Engineer: What is the target, and where does the nanobody sit on it?

Target sequence: MNAVSCYVYRSRRKPGTYVYLPVENDWSDVPEHIQQILGETEQFLELALTPERQLALCTGADVIAAIQEQGFYLQMPPGDKSVTSL

Starting nanobody: EVQLVESGGGLVQPGGSLTLSCAASGFAVRNAILAWYRQAPGKKRELVAGIDLDDDTIYADSVKGRFTISRDNAKNSVYLQMNSLRAEDTAVYYCAALYFDPSPSPGQRLYWGQGTLVTVSS

Predicted structure:
Amino acid sequence: MNAVSCYVYRSRRKPGTYVYLPVENDWSDVPEHIQQILGETEQFLELALTPERQLALCTGADVIAAIQEQGFYLQMPPGDKSVTSL
Amino acid sequence: EVQLVESGGGLVQPGGSLTLSCAASGFAVRNAILAWYRQAPGKKRELVAGIDLDDDTIYADSVKGRFTISRDNAKNSVYLQMNSLRAEDTAVYYCAALYFDPSPSPGQRLYWGQGTLVTVSS
């Protein structure tokens, strides 16, 4: 299995919201409304992601598929499910 | 099968009002970040308005105070209320959704509608 480099950015405006990019600081595939909703971001992590990697809300496969399909992966906090997240 | 279908475009006089609708099928709009974009002839597509999962909204400076984005989860639709229309608002308007699919395989996908034409002319 091959790992995919990911650069993870955290939204300061929307706590718990992250975006995964395949290229460091390359926002060109991220739609403008997503960028504006996120506001100011900071790099939170750099990681090598495998499809089998278990993440808190998804798997590495989910992130890799989104990056391949659209060039980014947006992780939102569990917001409108009427359940406070862990 | 995911579709976004815009409607409500047409010819309107300057100062008039128009409501655009975007009907979604194949996903629930409550699970999507939604936006309206527009593209005038000879110009790049530009953001008009957006609404996130928390109902936080954003607007381009050129439309603030005149346009309102809203979401109706029961009708599975997103709307753009356009008031005080100007000639420069003439464009094809596109609905966009970044939809979060919880099942059968969690994922997210970016979708665009085919557009609806708004013409503001005397």

Analyst: It is the YcgL domain-containing protein EDC23_2505 from Thiohalophilus. The site spans a target helix carrying H33, I34 and I37, a strand carrying Y73 and L74, and nearby K14 and Q70. Numbering is sequential along each chain, not an antibody scheme. Every structure and binding outcome here is computed, not measured.

Engineer: Would you expect L98R with L110E to help this binder engage the target?

Analyst: No, it should hinder engagement greatly. In CDR3, L98 rests against target I34, F72 and L74, while L110 meets target P31 and hydrogen-bonds to Q70 through its backbone. The variant has no reliable pose, plausibly because charges suit this hydrophobic surface poorly. The starting design remains the parent, our best so far.

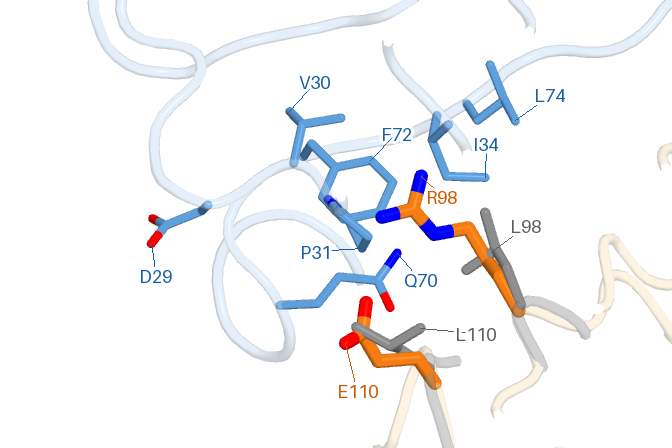
L98R and L110E overlaid on the parent's pose near target P31, I34, F72 and L74, with old side chains gray, new ones orange and target residues blue. Only one of the repeated predictions is pictured each time, with dashes for its possible hydrogen bonds; the discussion ignores those that don't recur across predictions.

Engineer: Should I expect N31Q with P106Y to boost binding?

Analyst: No, expect about the same, so the parent stays. Neither residue at CDR1 position 31 makes a lasting contact. In CDR3, P106 grazes target D62, whereas tyrosine meets target L57 and forms a backbone hydrogen bond to Y73, with no evident net benefit.

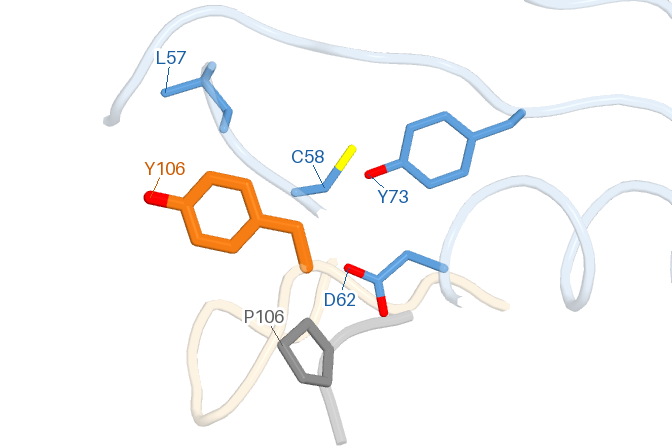
P106Y beside target L57, D62 and Y73.

Engineer: If D56E and L110P were the only differences from the parent, would binding remain the same?

Analyst: No, it is predicted to decrease sharply, with no dependable pose. Glutamate lengthens a CDR2 side chain that salt-bridges target K14, and proline may disrupt the backbone bond to target Q70. Either could be responsible.

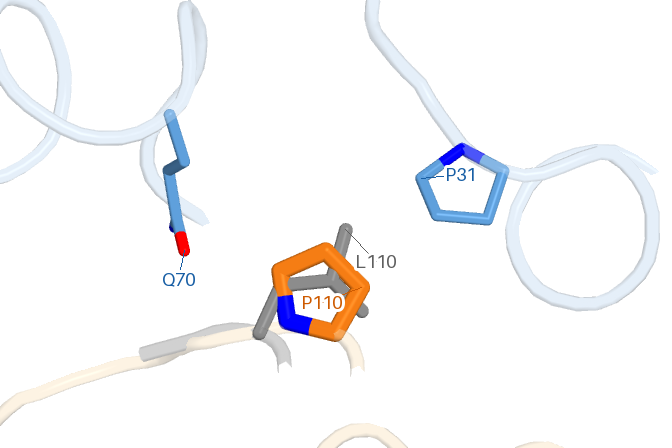
L110P near target P31 and Q70.

Engineer: Is the variant with I33V and D52K worse at binding than the parent?

Analyst: Yes, it is predicted to be far worse, and its placement is uncertain. CDR1's I33 leans on target I34, and CDR2's D52 pairs with target K14. Valine trims the hydrophobic side chain, while lysine probably repels K14.

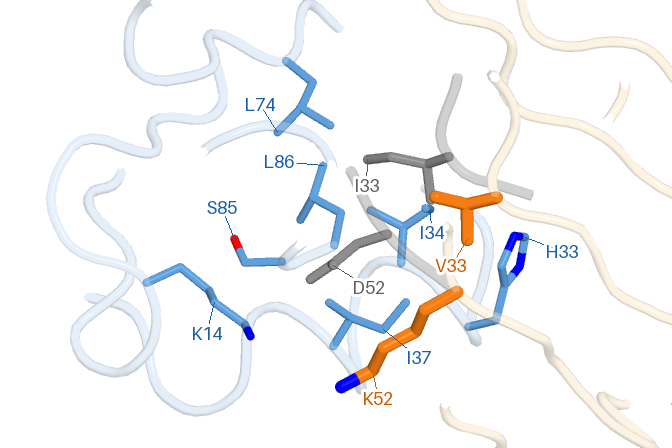
I33V and D52K near target K14, I34 and I37.

Engineer: What does D52A do to binding?

Analyst: It strengthens predicted binding and is carried forward. Alanine gives up the salt bridge to target K14 but still touches I37. Meanwhile, binder D56 settles against K14 and gains a salt bridge to target R13. A smaller, neutral neighbor may let D56 engage that basic patch better.

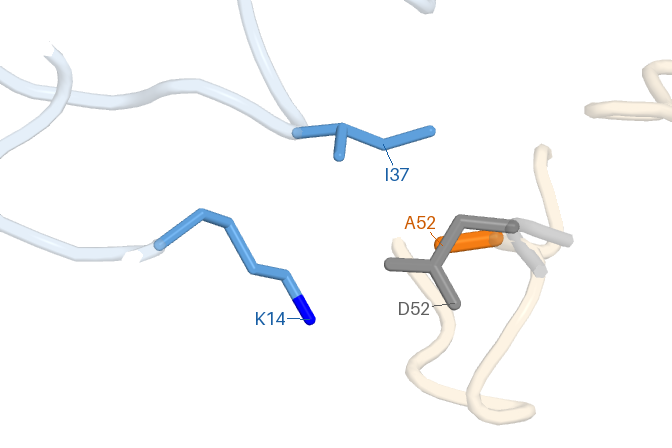
D52A beside target K14 and I37.

Engineer: Would you expect A35L with L110F to help engagement?

Analyst: No, it should hinder it severely, and no convincing pose emerges. Binder A35 sits against target H33, and binder L110 against target P31. Both substitutions add bulk, so crowding is a reasonable guess.

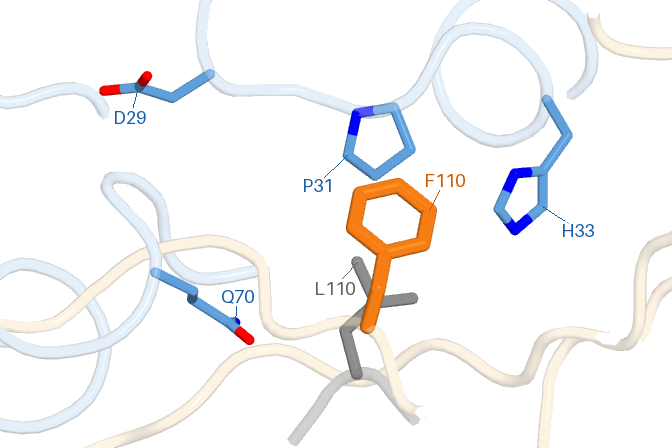
L110F overlaid on the parent's pose near target P31, H33 and Q70.

Engineer: Should I expect F100K with G107S to boost binding?

Analyst: Yes, a boost is likely, and both CDR3 substitutions join the parent. F100 lies against target L74 and M76; lysine retains M76 and hydrogen-bonds to the target's P77 backbone. S107 meets target A65, where glycine has no stable partner. Lysine's long stem and polar tip may suit this loop, but the credit cannot be separated.

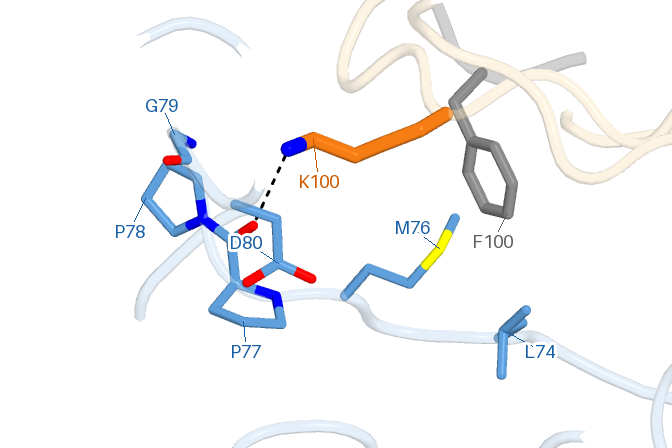
F100K near target L74, M76 and P77.

Engineer: If I58V and D101S were the only differences, would binding remain the same?

Analyst: No, it is predicted to increase, and both are kept. In CDR2, valine touches target H33, Q36 and I37, just as isoleucine does, while binder position 101 has no steady contact either way. The pose shifts: binder K100 trades target M76 for a salt bridge with D62, and binder S107 leaves target A65. The benefit may therefore be indirect.

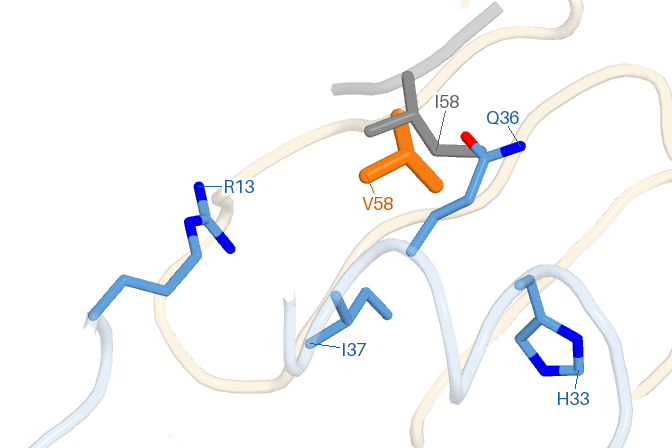
I58V beside target H33, Q36 and I37.

Engineer: Is the A52I variant worse at binding than the parent?

Analyst: Yes, far worse in the predictions. Isoleucine keeps target I37 and adds M76, but binder D56 no longer nestles against target K14. The larger side chain seems to cost its neighbor more than it contributes.

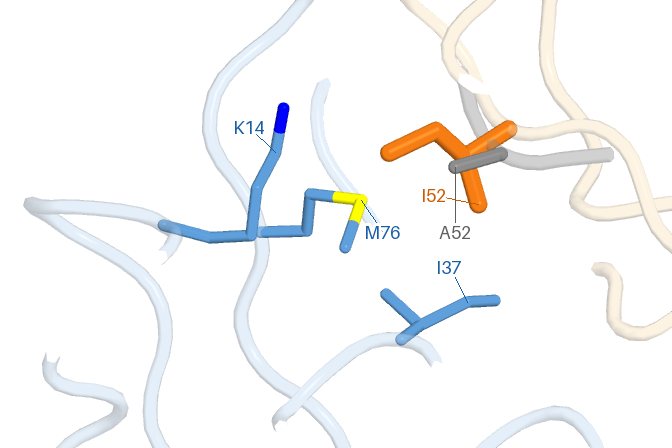
A52I among target K14, I37 and M76.

Engineer: What does D54N do to binding?

Analyst: It greatly weakens predicted binding. CDR2's D54 salt-bridges target K14, which asparagine only brushes. Binder I33 and L53 also lose the parent's contacts with target L86. Since asparagine is similar in size but neutral, this round points to the charge itself.

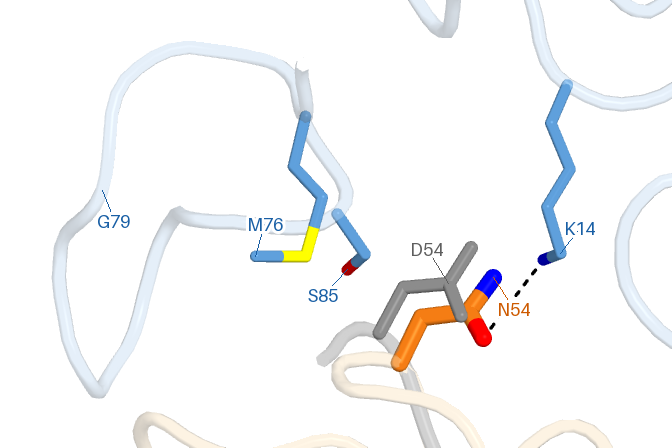
D54N near target K14 and M76.

Engineer: Would you expect A52D with Q108N to help engagement?

Analyst: No, it should hinder it badly. Aspartate regains its bridge to target K14, but binder I33 and L53 lose target L86, and L53 also leaves target M76. In CDR3, asparagine keeps target Y73 and the bond to L74's backbone, yet loses the Q70 hydrogen bond and the packing against L74. It may be too short, though the reversion could also contribute.

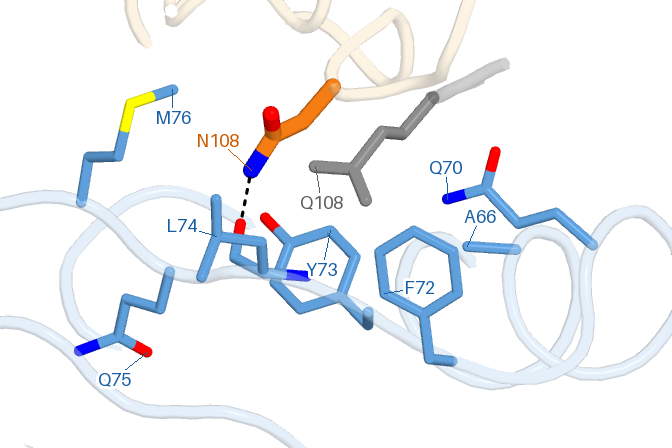
Q108N beside target Q70, Y73 and L74.

Engineer: Should I expect Y99E to boost binding?

Analyst: No, expect a decline. In CDR3, tyrosine only skims target L86, and glutamate only skims M76. However, binder K100 swaps its bridge with target D62 for M76 and P77, binder S107 regains target A65, and binder I33 and L53 lose L86. That suggests an effect through loop positioning.

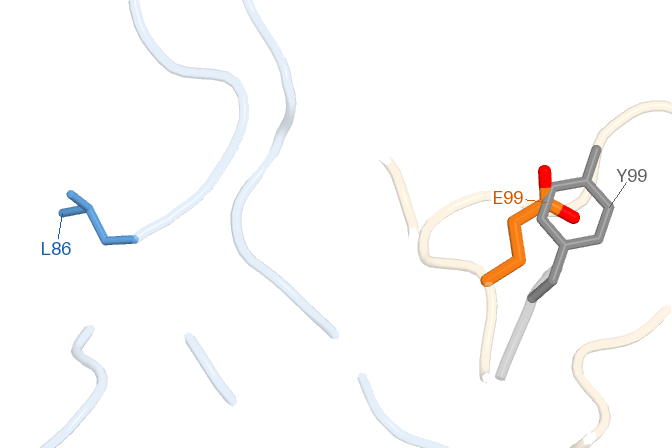
Y99E near target L86.

Engineer: If A35H and D56Y were the only differences, would binding remain the same?

Analyst: No, it should fall steeply, leaving no trustworthy pose. Histidine may crowd target H33, where alanine fits, and tyrosine cannot reproduce D56's salt bridges to target R13 and K14. This round does not distinguish the two.

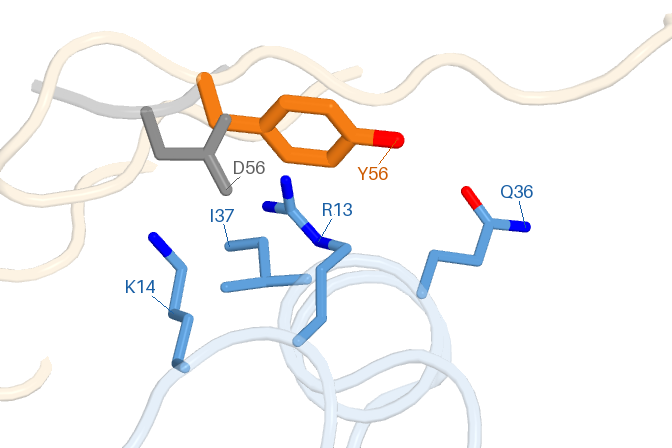
D56Y near target R13 and K14.

Engineer: Is the variant with V58Y and Y59N worse at binding than the parent?

Analyst: Yes, it is modelled as much worse. Of valine's target partners H33, Q36 and I37, tyrosine keeps only Q36. Binder position 59 loses its faint touch on Q36, and binder I33 and L53 leave target L86. A large ring at 58 may fit the helix poorly.

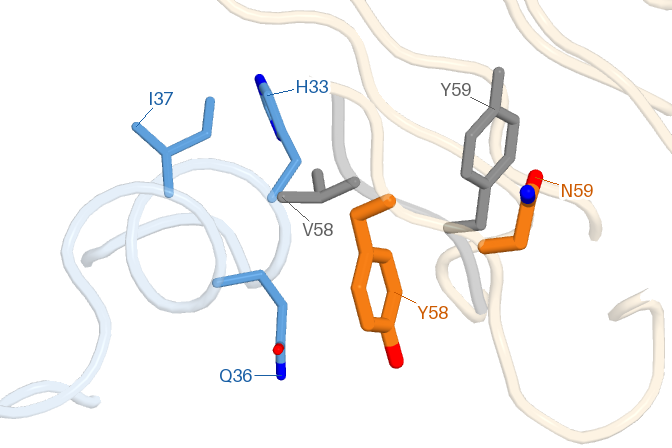
V58Y and Y59N beside target H33, Q36 and I37.

Engineer: What do A52W and L53Y do to binding?

Analyst: They weaken predicted binding drastically. Tryptophan reaches beyond target I37 to K14, L38 and L74, while tyrosine keeps target M76 but loses L86. Binder I33 loses target I34 and L86, so the added bulk perhaps pushes CDR1 away.

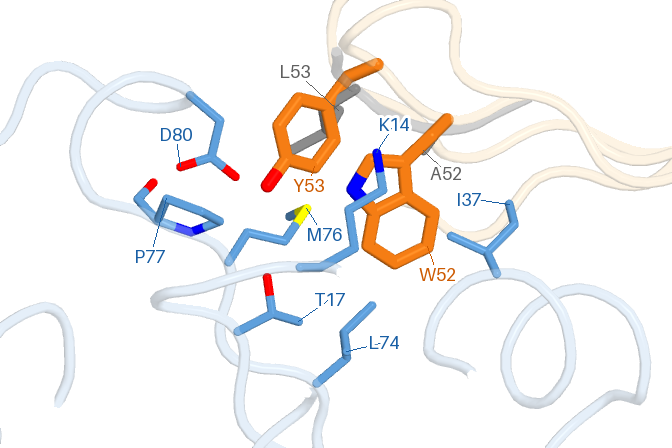
A52W and L53Y among target K14, I37, L74 and M76.

Engineer: Would you expect L98V with K100R to help engagement?

Analyst: No, it should hinder it greatly. Valine retains target I34 but seems too short for F72 and L74. Arginine, though still positive, meets target M76 instead of D62 and L86. Binder L53 also loses L86, and binder L110 its bond to target Q70.

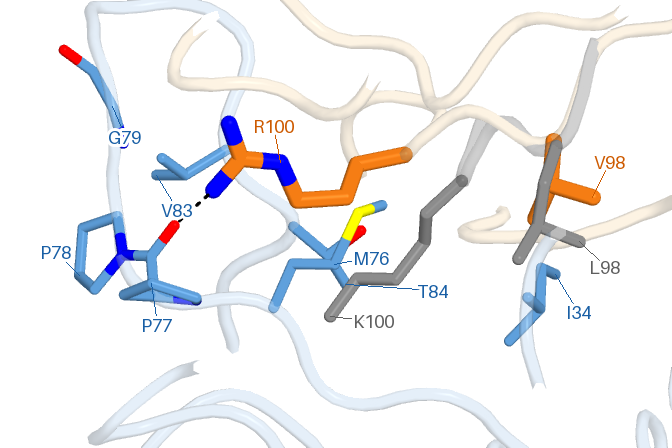
L98V and K100R near target I34 and M76, with the parent overlaid on the new pose.

Engineer: Should I expect V58H with L110W to boost binding?

Analyst: No, expect a large decline and no settled pose. Histidine may disturb valine's fit against target H33, Q36 and I37, while tryptophan could displace the backbone that bonds to target Q70.

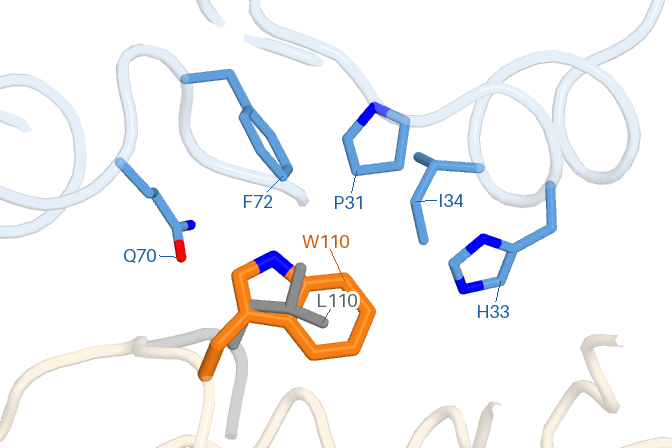
L110W near target P31, I34 and Q70.

Engineer: If K100L and Q108L were the only differences, would binding remain the same?

Analyst: No, it is predicted to drop sharply as the pose moves. L100 has no stable contact, forfeiting target D62 and L86. L108 touches target L74 and M76 and bonds to Q70 through its backbone, but loses glutamine's bond to L74's backbone. Binder L98 also leaves L74, and binder I33 and L53 leave L86. Hydrophobic replacements apparently cannot stand in for this polar pair.

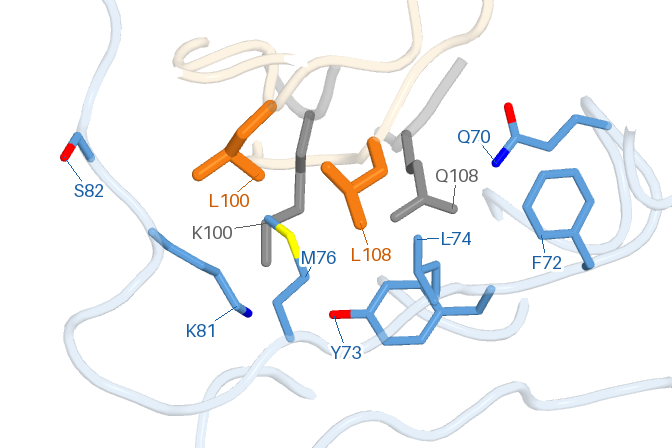
K100L and Q108L near target Q70, L74 and M76.

Engineer: Which design is best overall?

Analyst: The round eight design, carrying D52A, I58V, F100K, D101S and G107S. It is predicted to bind far better than the start, with a confidently modelled interface.

Final sequence: EVQLVESGGGLVQPGGSLTLSCAASGFAVRNAILAWYRQAPGKKRELVAGIALDDDTVYADSVKGRFTISRDNAKNSVYLQMNSLRAEDTAVYYCAALYKSPSPSPSQRLYWGQGTLVTVSS

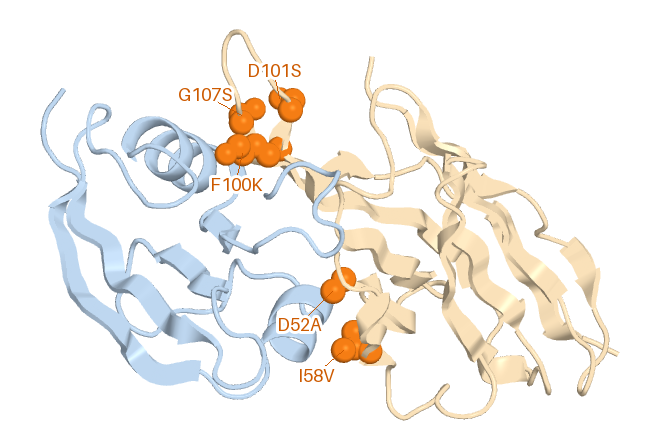
The final complex, with the target pale blue, the binder pale orange and the substituted side chains as orange spheres.

Engineer: What does this target want from a binder?

Analyst: The predictions favor acidic binder residues D54 and D56 facing target K14, with D56 also reaching R13, and a small alanine at binder position 52. Single substitutions support positions 52 and 54 most directly.

Along the target helix, they favor compact binder residues A35 and V58, with hydrophobic I33 and L98 covering target I34, and L98 extending to F72 and L74. Framework Y37 and L47 also hold this helix but go untested. Binder L53 covers target M76 and L86. In CDR3, they favor K100 reaching target D62, Q108 hydrogen-bonding to target Q70 and the L74 backbone, and L110's backbone bonding to Q70.

Avoid bulk at binder position 52 and neutralizing D54. Less certainly, since these come from paired substitutions, avoid enlarging binder positions 35, 58 and 110, or shortening or charging 98. Extra contacts at one position can cost better ones nearby.